# Designing a minibinder for the Asp94 face of a bulb-type lectin domain

An aspartate lies in the middle of this site, on a strand between a tyrosine and a tryptophan, with valines off to one side and acidic loops nearby. It belongs to a bulb-type lectin domain-containing protein from Pilimelia terevasa, and the sequence here may be just one domain of that protein. All structures and effects on binding below come from computer modelling, and none has been measured.

Target sequence: MPKGNTLNAGDSIHAVLVGDRDAHFELKMQSDGNLVFRSYLNNGQNYVCWSIGAKGSGARAVYQNDGNFVVYVGNAAKWASDTAGKGGNSVSIDYSDTWYPGTDLWVGDTRINRGCRVP

Starting design, a 91-residue helical minibinder: NKELSEEEKARVRRARAELERSFKRLFEFLASSSSSSASVAEFKRLDKELRSLYGRIKRGFEGSARSEVRDFFNYNFSALQKRYFAFLAAQ

A model of the two together, with the target as the first chain:
């Protein structure tokens, strides 16, 4: 997700580790205002690897051009990654170099969560 | 942000070219195959090889050079994932 883009309520970033059981990794802006990074299998097994907690209905996650990743409800900032000026150009789920199989969550050049593993 | 040296830029270009060849192989495989169980198994093997290659390449970089390699990989990998799920759905 490049700078200037928004995850509205219900939107997500998604990656798959294709294998014996396809493992999904998702950063989702939930309708309750929780931004949740999770892994899941098609059979419903899942792990919540990282989340911010529910911030309120109608929240959106904005990756700002200043490099901050911010969750807003209306005009109120409810959570931020505090990554302004820290470099990079995308919010991404990337294969982990320390967990097999697993992924990391990045905001630009800053790793927010390490080692989100397959359930 | 520190600008990359010419040596670092050349290393990034070589890494991207290597990854690009692997992505082309997977895209061509999906374009030329039916979505049989054998084809799905082979795609999974090739995808695992791609991920292993990326892991090795990525460890050779730091800072903004690593971020450039990661951004290149993730752009192409997102497109590959979309193509794979379309391939599965076309049965």
């Amino acid at each position: 997700m490049p700078k200037g883009n928004t995850l509205n309520a219900g939107d997500s970033i998604h990656a798959v580790l294709v294998g014996d059981r396809d493992a999904h990794f998702e950063l989702k802006m939930q309708s309750d205002g929780n931004l949740v990074f999770r892994s899941y299998l098609n059979n419903g097994q899942n792990y919540v690897c990282w989340s911010i907690g529910a911030k309120g209905s109608g929240a959106r996650a904005v990756y700002q051009n200043d490099g901050n990743f911010v969750v807003y409800v209306g005009n109120a900032a409810k959570w931020a990654s505090d990554t302004a000026g820290k470099g990079g150009n995308s919010v991404s789920i990337d294969y982990s170099d320390t967990w097999y199989p697993g992924t990391d969550l990045w905001v630009g050049d800053t790793r927010i969560n390490r080692g989100c593993r397959v359930p | 942000n520190k600008e990359l040296s010419e040596e670092e830029k050349a290393r990034v270009r070589r890494a991207r070219a290597e990854l690009e060849r692997s992505f082309k192989r997977l895209f061509e495989f999906l374009a030329s195959s039916s979505s049989s169980s054998a084809s799905v198994a082979e795609f999974k093997r090739l995808d695992k090889e791609l991920r292993s290659l990326y892991g090795r390449i990525k460890r050779g970089f730091e800072g903004s050079a690593r971020s450039e390699v990661r951004d290149f990989f993730n752009y192409n990998f997102s497109a590959l994932q979309k193509r794979y799920f379309a391939f599965l759905a076309a049965q």

The binder presents its second and third helices to the target. Its Tyr54, Lys58 and Arg70 gather around that central aspartate, the target's Asp94, while its Lys44, Gln81, Tyr84 and Phe85 meet the target's Val16 to Gly19 stretch. Each new design is made from the best one so far, the working design, and is compared with it.

## The target-facing side of helix 3

The first design carries R70Y/D71R, both in helix 3. The binder's Arg70 lies against the target's Asp94 and Trp106 and hydrogen-bonds to the Gly108 backbone, while its Asp71 hydrogen-bonds to the target's Ser90. The pair is expected to hurt, and the starting sequence remains the working design. The model cannot place this variant reliably, so there are no new contacts to interpret. Losing the original polar contacts is a plausible cause, but neither edit can be blamed individually.

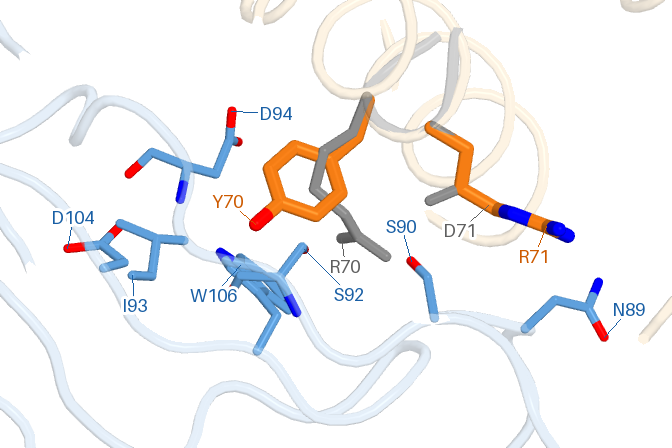
R70Y/D71R laid onto the earlier pose near the target's Ser90, Asp94 and Trp106, with old side chains in gray, new ones in orange and target residues in blue. Only one of the repeated predictions is pictured each time, with dashes for its possible hydrogen bonds; the text counts only contacts that most of the models share.

Q81N shortens a helix 3 side chain that rests against the target's Val16. This is expected to help, and it becomes the working design. Asn81 hydrogen-bonds to the Val16 backbone, probably because the shorter side chain holds its amide at a suitable distance. Nearby, the binder's Phe85 reaches the target's Asp22 and its Phe77 moves to Leu17, while both Phe73 and Phe77 let go of the target's Tyr95.

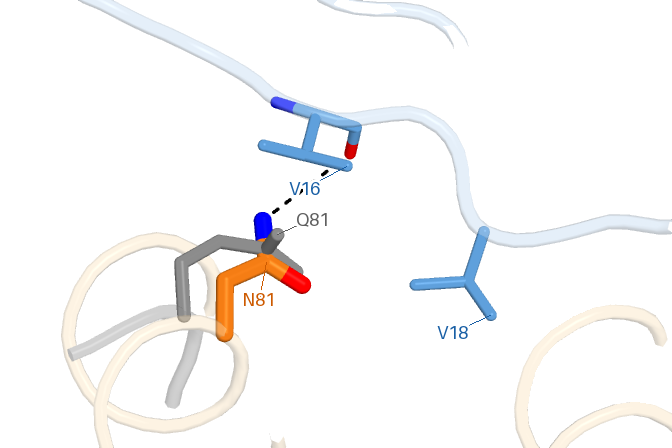
Q81N beside the target's Val16 and Val18.

One position along, K82M replaces a lysine that has no lasting contact with the target. Predicted binding is essentially unchanged, so the edit is left behind. Met82 does not engage the target either. The binder's Phe73 and Phe77 return to the target's Tyr95, which suggests that these rings can shift with little consequence.

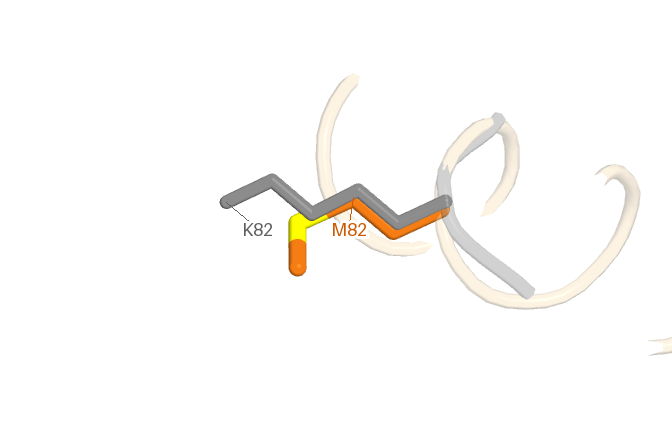
K82M, with no target residue close enough to draw.

## Around the target's Asp94 and Asp97

K58Q removes a positive charge from helix 2, where Lys58 forms a salt bridge with the target's Asp94 and hydrogen-bonds to the Tyr95 backbone. The swap is expected to hurt and is dropped. Gln58 simply leans on the target's Asp97, and the binder's Tyr54 loses its hold on Asp94. The binder's Arg70 picks up a salt bridge to Asp94, apparently without making up the difference. A neutral amide can donate hydrogen bonds, but it probably cannot replace the lysine's charge in this acidic spot.

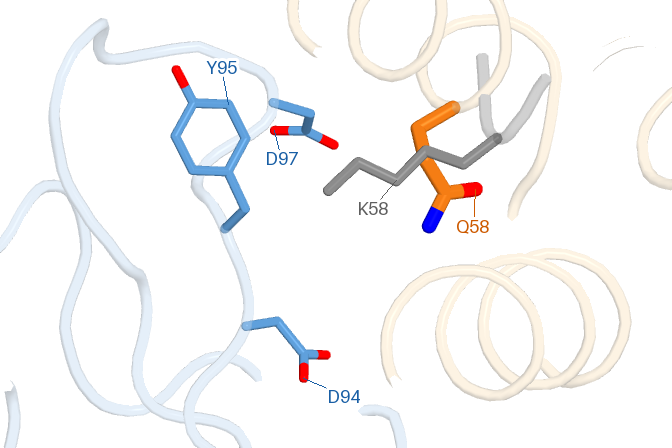
K58Q near the target's Asp94, Tyr95 and Asp97.

R59K/R70H alters both helices. Arg59 only grazes the target's Asp97, whereas Arg70 spans Asp94, Trp106 and the Gly108 backbone. Together the edits are expected to hurt, and neither is kept. The binder settles into a different position, with Lys59 against the target's Trp99 and His70 touching Asp97 and hydrogen-bonding to the Tyr95 backbone. New salt bridges form with the target's Asp20 and Asp22, but the binder's Tyr54 leaves Asp94. The shifted arrangement seems a poor trade, though this design cannot say which edit causes it.

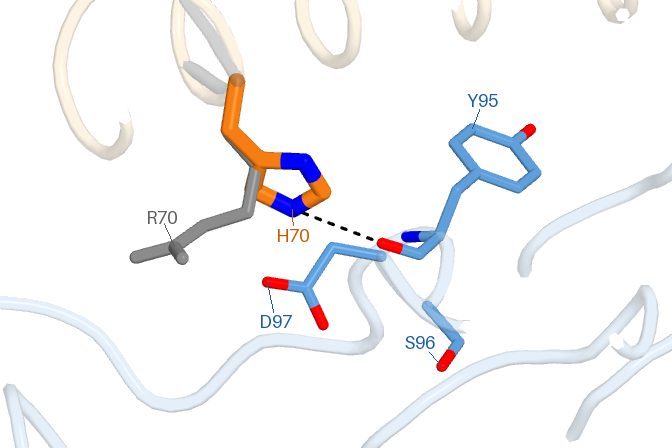
R70H near the target's Tyr95, Ser96 and Asp97, with the old binder laid onto the new pose.

R59A trims that same helix 2 arginine, with its faint contact to the target's Asp97, down to a methyl group. It is expected to hurt, so Arg59 stays. Ala59 makes no persistent contact, and the binder's Phe73 and Phe77 again settle on the target's Tyr95. The contacts explain little here, although a positive charge near an acidic loop may be useful even without a close pairing.

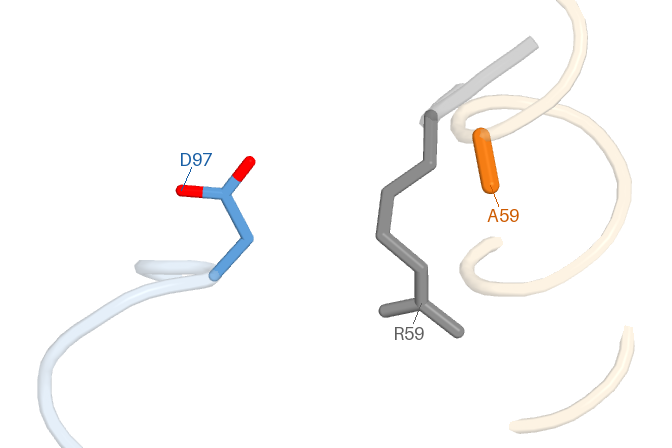
R59A near the target's Asp97.

## The Val16 to Asp22 stretch and neighbouring Tyr95

N81P puts proline in place of the helix 3 asparagine that hydrogen-bonds to the target's Val16 backbone. This is expected to hurt badly, and Asn81 is retained. No dependable complex emerges. Proline has no side-chain amide to make that bond and no backbone NH to continue the helix, so it may disturb both the contact and the structure supporting it.

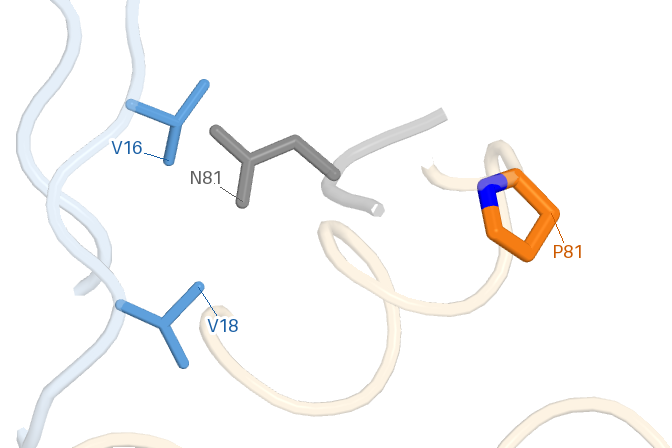
N81P laid onto the earlier pose beside the target's Val16 and Val18.

K44E reverses a charge on helix 2. Lys44 runs along the target's Val18 and Gly19 and hydrogen-bonds to the Gly19 backbone. Binding is expected to suffer severely, and the edit is discarded. The model finds no convincing placement for the binder. A likely reason is that glutamate cannot donate the lysine's hydrogen bond and brings negative charge toward a loop already carrying Asp20 and Asp22.

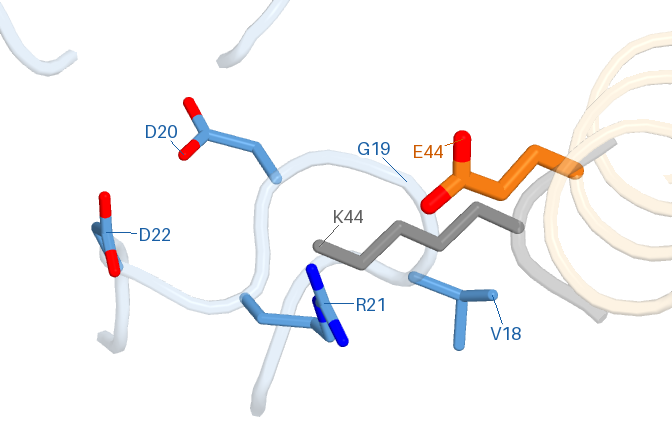
K44E by the target's Val18, Gly19, Asp20, Arg21 and Asp22.

F77L exchanges an aromatic ring for a smaller, branched side chain in helix 3, where Phe77 currently touches the target's Leu17. The edit is expected to help and joins Q81N in the working design. Leu77 sits against the target's Tyr95. The binder's Arg51 now lies along and hydrogen-bonds to the target's Tyr100, and its Lys44 pairs with Asp22 as Phe85 leaves that residue. Phenylalanine also reached Tyr95 in earlier designs, so the benefit may come from the smaller residue letting its neighbours settle differently.

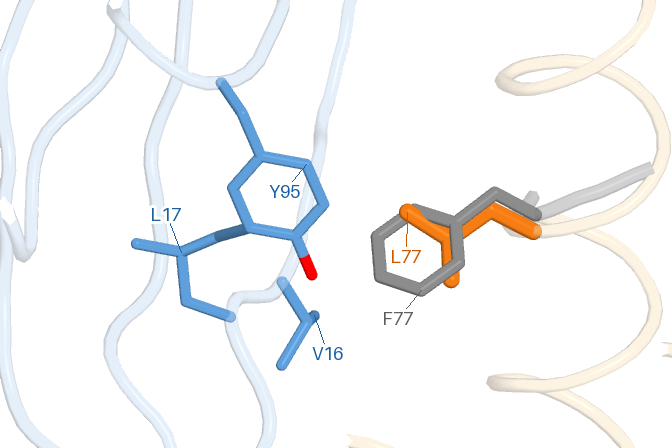
F77L among the target's Val16, Leu17 and Tyr95.

Y84F removes just the hydroxyl from a helix 3 tyrosine that rests on the target's Val18. That is expected to hurt, and the tyrosine stays. Phe84 still meets Val18, and the only added contact is a hydrogen bond from the binder's Asn1 to the target's Gly87 backbone. These contacts do not account for the result. The hydroxyl may suit the polar surroundings near the target's Asp22, but that is a guess.

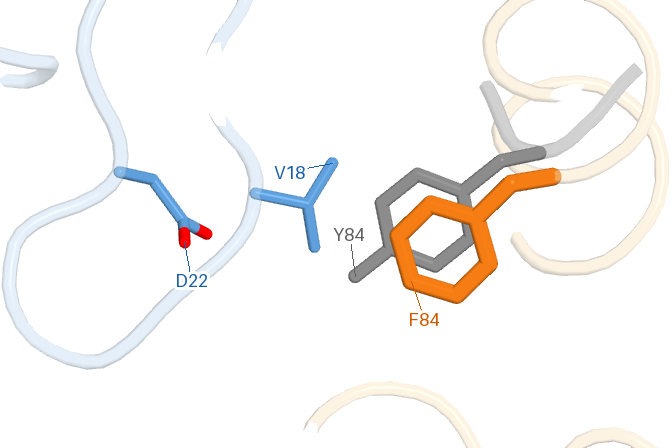
Y84F near the target's Val18 and Asp22.

## The flanks of the site, at Val18 and Asp97

D47N/R66F changes two well-separated positions. Asp47 in helix 2 touches the target's Val18, and Arg66 in helix 3 forms a salt bridge with the target's Asp97. The combination is expected to help greatly, and both edits enter the working design. Asn47 hydrogen-bonds to the Val18 backbone, Phe66 lies against the target's Trp106, and the binder's Phe85 gains contact with Val18. The salt bridges from position 66 to Asp97 and from the binder's Lys44 to Asp22 disappear.

Each edit makes chemical sense. Asparagine adds a hydrogen-bond donor and removes a negative charge facing an acidic target, while phenylalanine can cover part of a tryptophan ring. Because they arrive together, the credit cannot be divided between them.

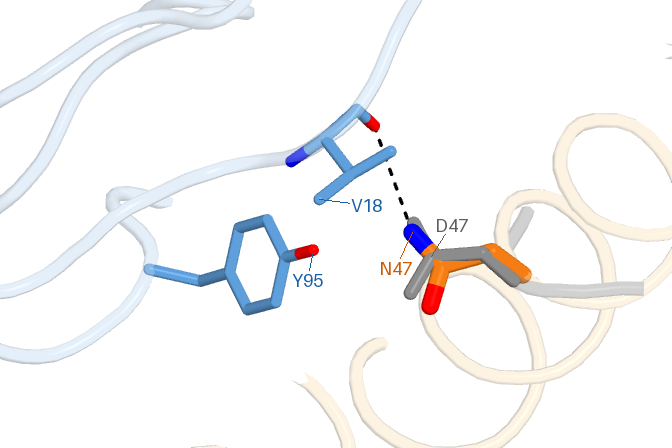
D47N near the target's Val18 and Tyr95.

## The rim and the approaches to Asp94 and Asp109

K82M/A89Q edits two helix 3 positions, neither of which holds on to the target. The pair is expected to hurt and is not adopted. Met82 and Gln89 also stay clear of the target, so the contacts offer no explanation. K82M was neutral in an earlier working design, which casts some suspicion on A89Q, but that edit is not tested alone.

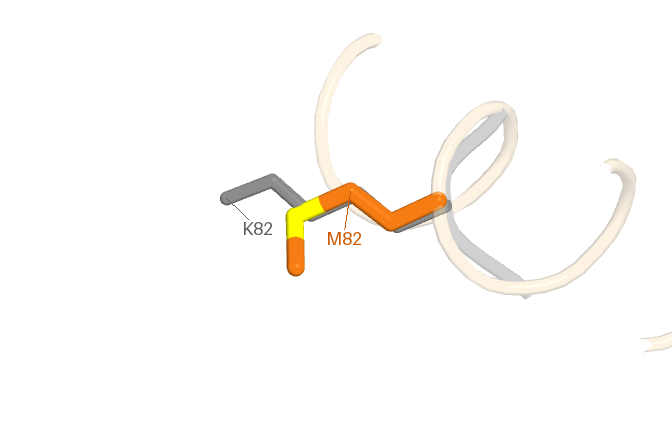
K82M from the K82M/A89Q design, with no target residue within drawing distance.

N74T replaces a helix 3 asparagine that hydrogen-bonds to the target's Asp94. It is expected to make little difference, and the working design keeps Asn74. Thr74 stays in contact with Asp94 without the hydrogen bond. That bond appears dispensable, perhaps because the binder's Tyr54 and Lys58 already give the carboxylate polar partners.

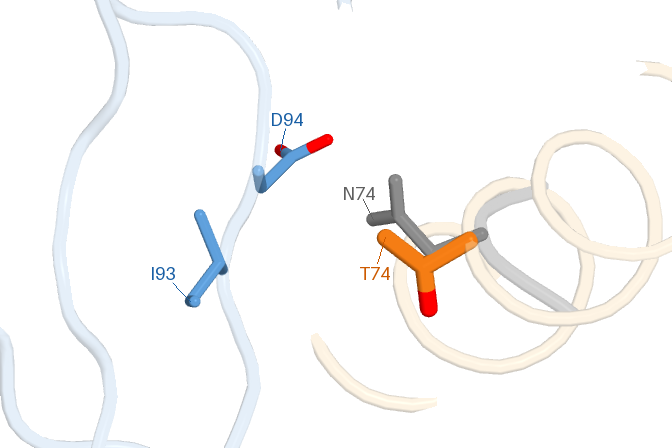
N74T beside the target's Ile93 and Asp94.

G63K adds a long, charged side chain to the loop before helix 3, where Gly63 just brushes the target's Asp109. This is expected to hurt, so glycine remains. Lys63 likewise only skims Asp109. The binder's Arg70 forms a salt bridge with Asp109 but loses a hydrogen bond to the target's Ser92, while Ser64 releases Asp109 and Phe66 comes off Trp106. Glycine may allow a turn that positions the start of helix 3 for these contacts.

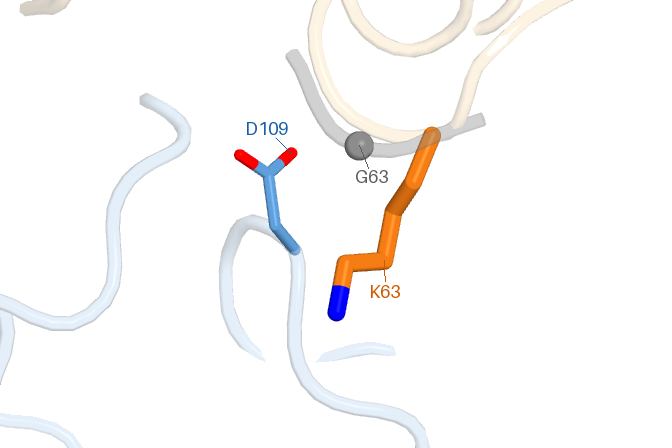
G63K near the target's Asp109.

S34E introduces a negative charge in a binder loop, at a serine with no regular target contact. The expected effect is neutral, and the edit is not carried forward. Glu34 makes no lasting contact either, so its charge is probably too far from the site to matter.

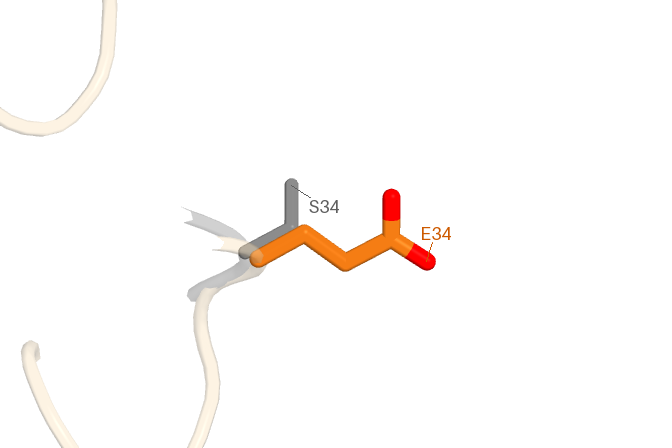
S34E, with no target residue near enough to show.

## The nonpolar patches at Val16 and Trp106

F85L shrinks the helix 3 phenylalanine that covers the target's Val16 and Val18. The edit is expected to hurt and is set aside. Leu85 hardly reaches Val16, and the binder's Asn47 loses its hydrogen bond to the Val18 backbone, although it still touches that residue. The binder's Lys44 regains its salt bridge to Asp22, seemingly too little to compensate. Leucine appears too small to span both valines.

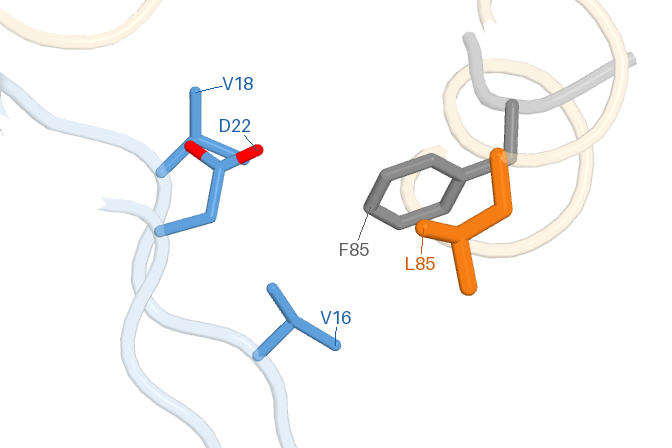
F85L near the target's Val16, Val18 and Asp22.

R70H is now made on its own. In this working design, Arg70 lies across the target's Asp94 and Trp106 and hydrogen-bonds to Ser92 and the Gly108 backbone. The substitution is expected to hurt a great deal, and arginine stays. The model gives no trustworthy binding arrangement. Histidine is shorter and mostly uncharged, so it probably cannot connect these partners. That fits the earlier paired designs with tyrosine or histidine here, both of which also fared worse.

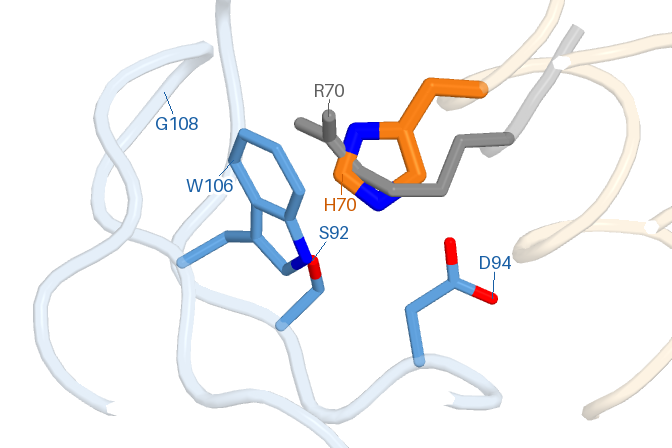
R70H by the target's Ser92, Asp94, Trp106 and Gly108.

## What this target wants from a binder

The best design overall carries D47N/R66F/F77L/Q81N. It is predicted to bind far better than the starting design, and its interface is modelled with confidence.

Final sequence: NKELSEEEKARVRRARAELERSFKRLFEFLASSSSSSASVAEFKRLNKELRSLYGRIKRGFEGSAFSEVRDFFNYNLSALNKRYFAFLAAQ

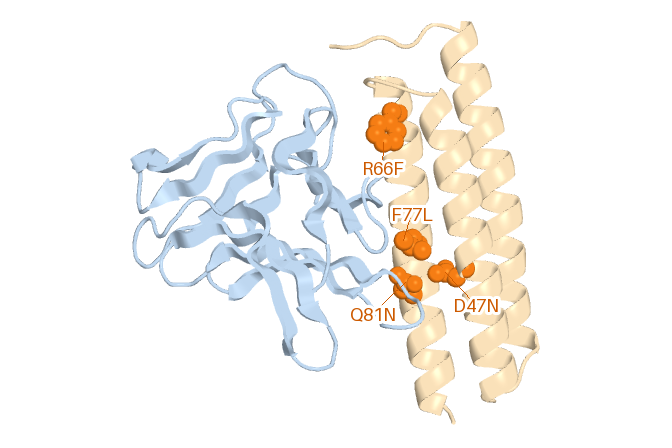
The whole final complex, with the target in pale blue, the binder in pale orange and side chains that differ from the start as orange spheres.

At the centre, the predictions favor long, positive side chains. The binder's Lys58 pairs with the target's Asp94 and Asp97, with Tyr54 also bonding to Asp94, and its Arg70 links Ser92, Asp94, Trp106 and Gly108. Arg59 is worth keeping nearby, while position 74 accepts either asparagine or threonine.

Along the target's Val16 to Gly19 stretch, the predictions favor hydrogen bonds to the backbone, supplied by the binder's Lys44, Asn47 and Asn81, and aromatic cover for the valines, supplied by Tyr84 and Phe85. The binder's Arg51 lies against the target's Tyr95 and Tyr100, and leucine is preferred to phenylalanine at position 77, even though Leu77 is not among the final model's firm contacts. Phe66 covers the target's Trp106, though its benefit is seen only together with Asn47.

The predictions argue against a negative charge at binder position 44, a neutral residue at 58, histidine at 70, proline at 81, loss of the hydroxyl at 84, a smaller side chain at 85 and lysine in place of Gly63. Extra salt bridges are a poor guide, since several less favored designs gain them. The modelled preference is for well-placed positive charge, backbone hydrogen bonds and rings that cover the target's exposed nonpolar side chains.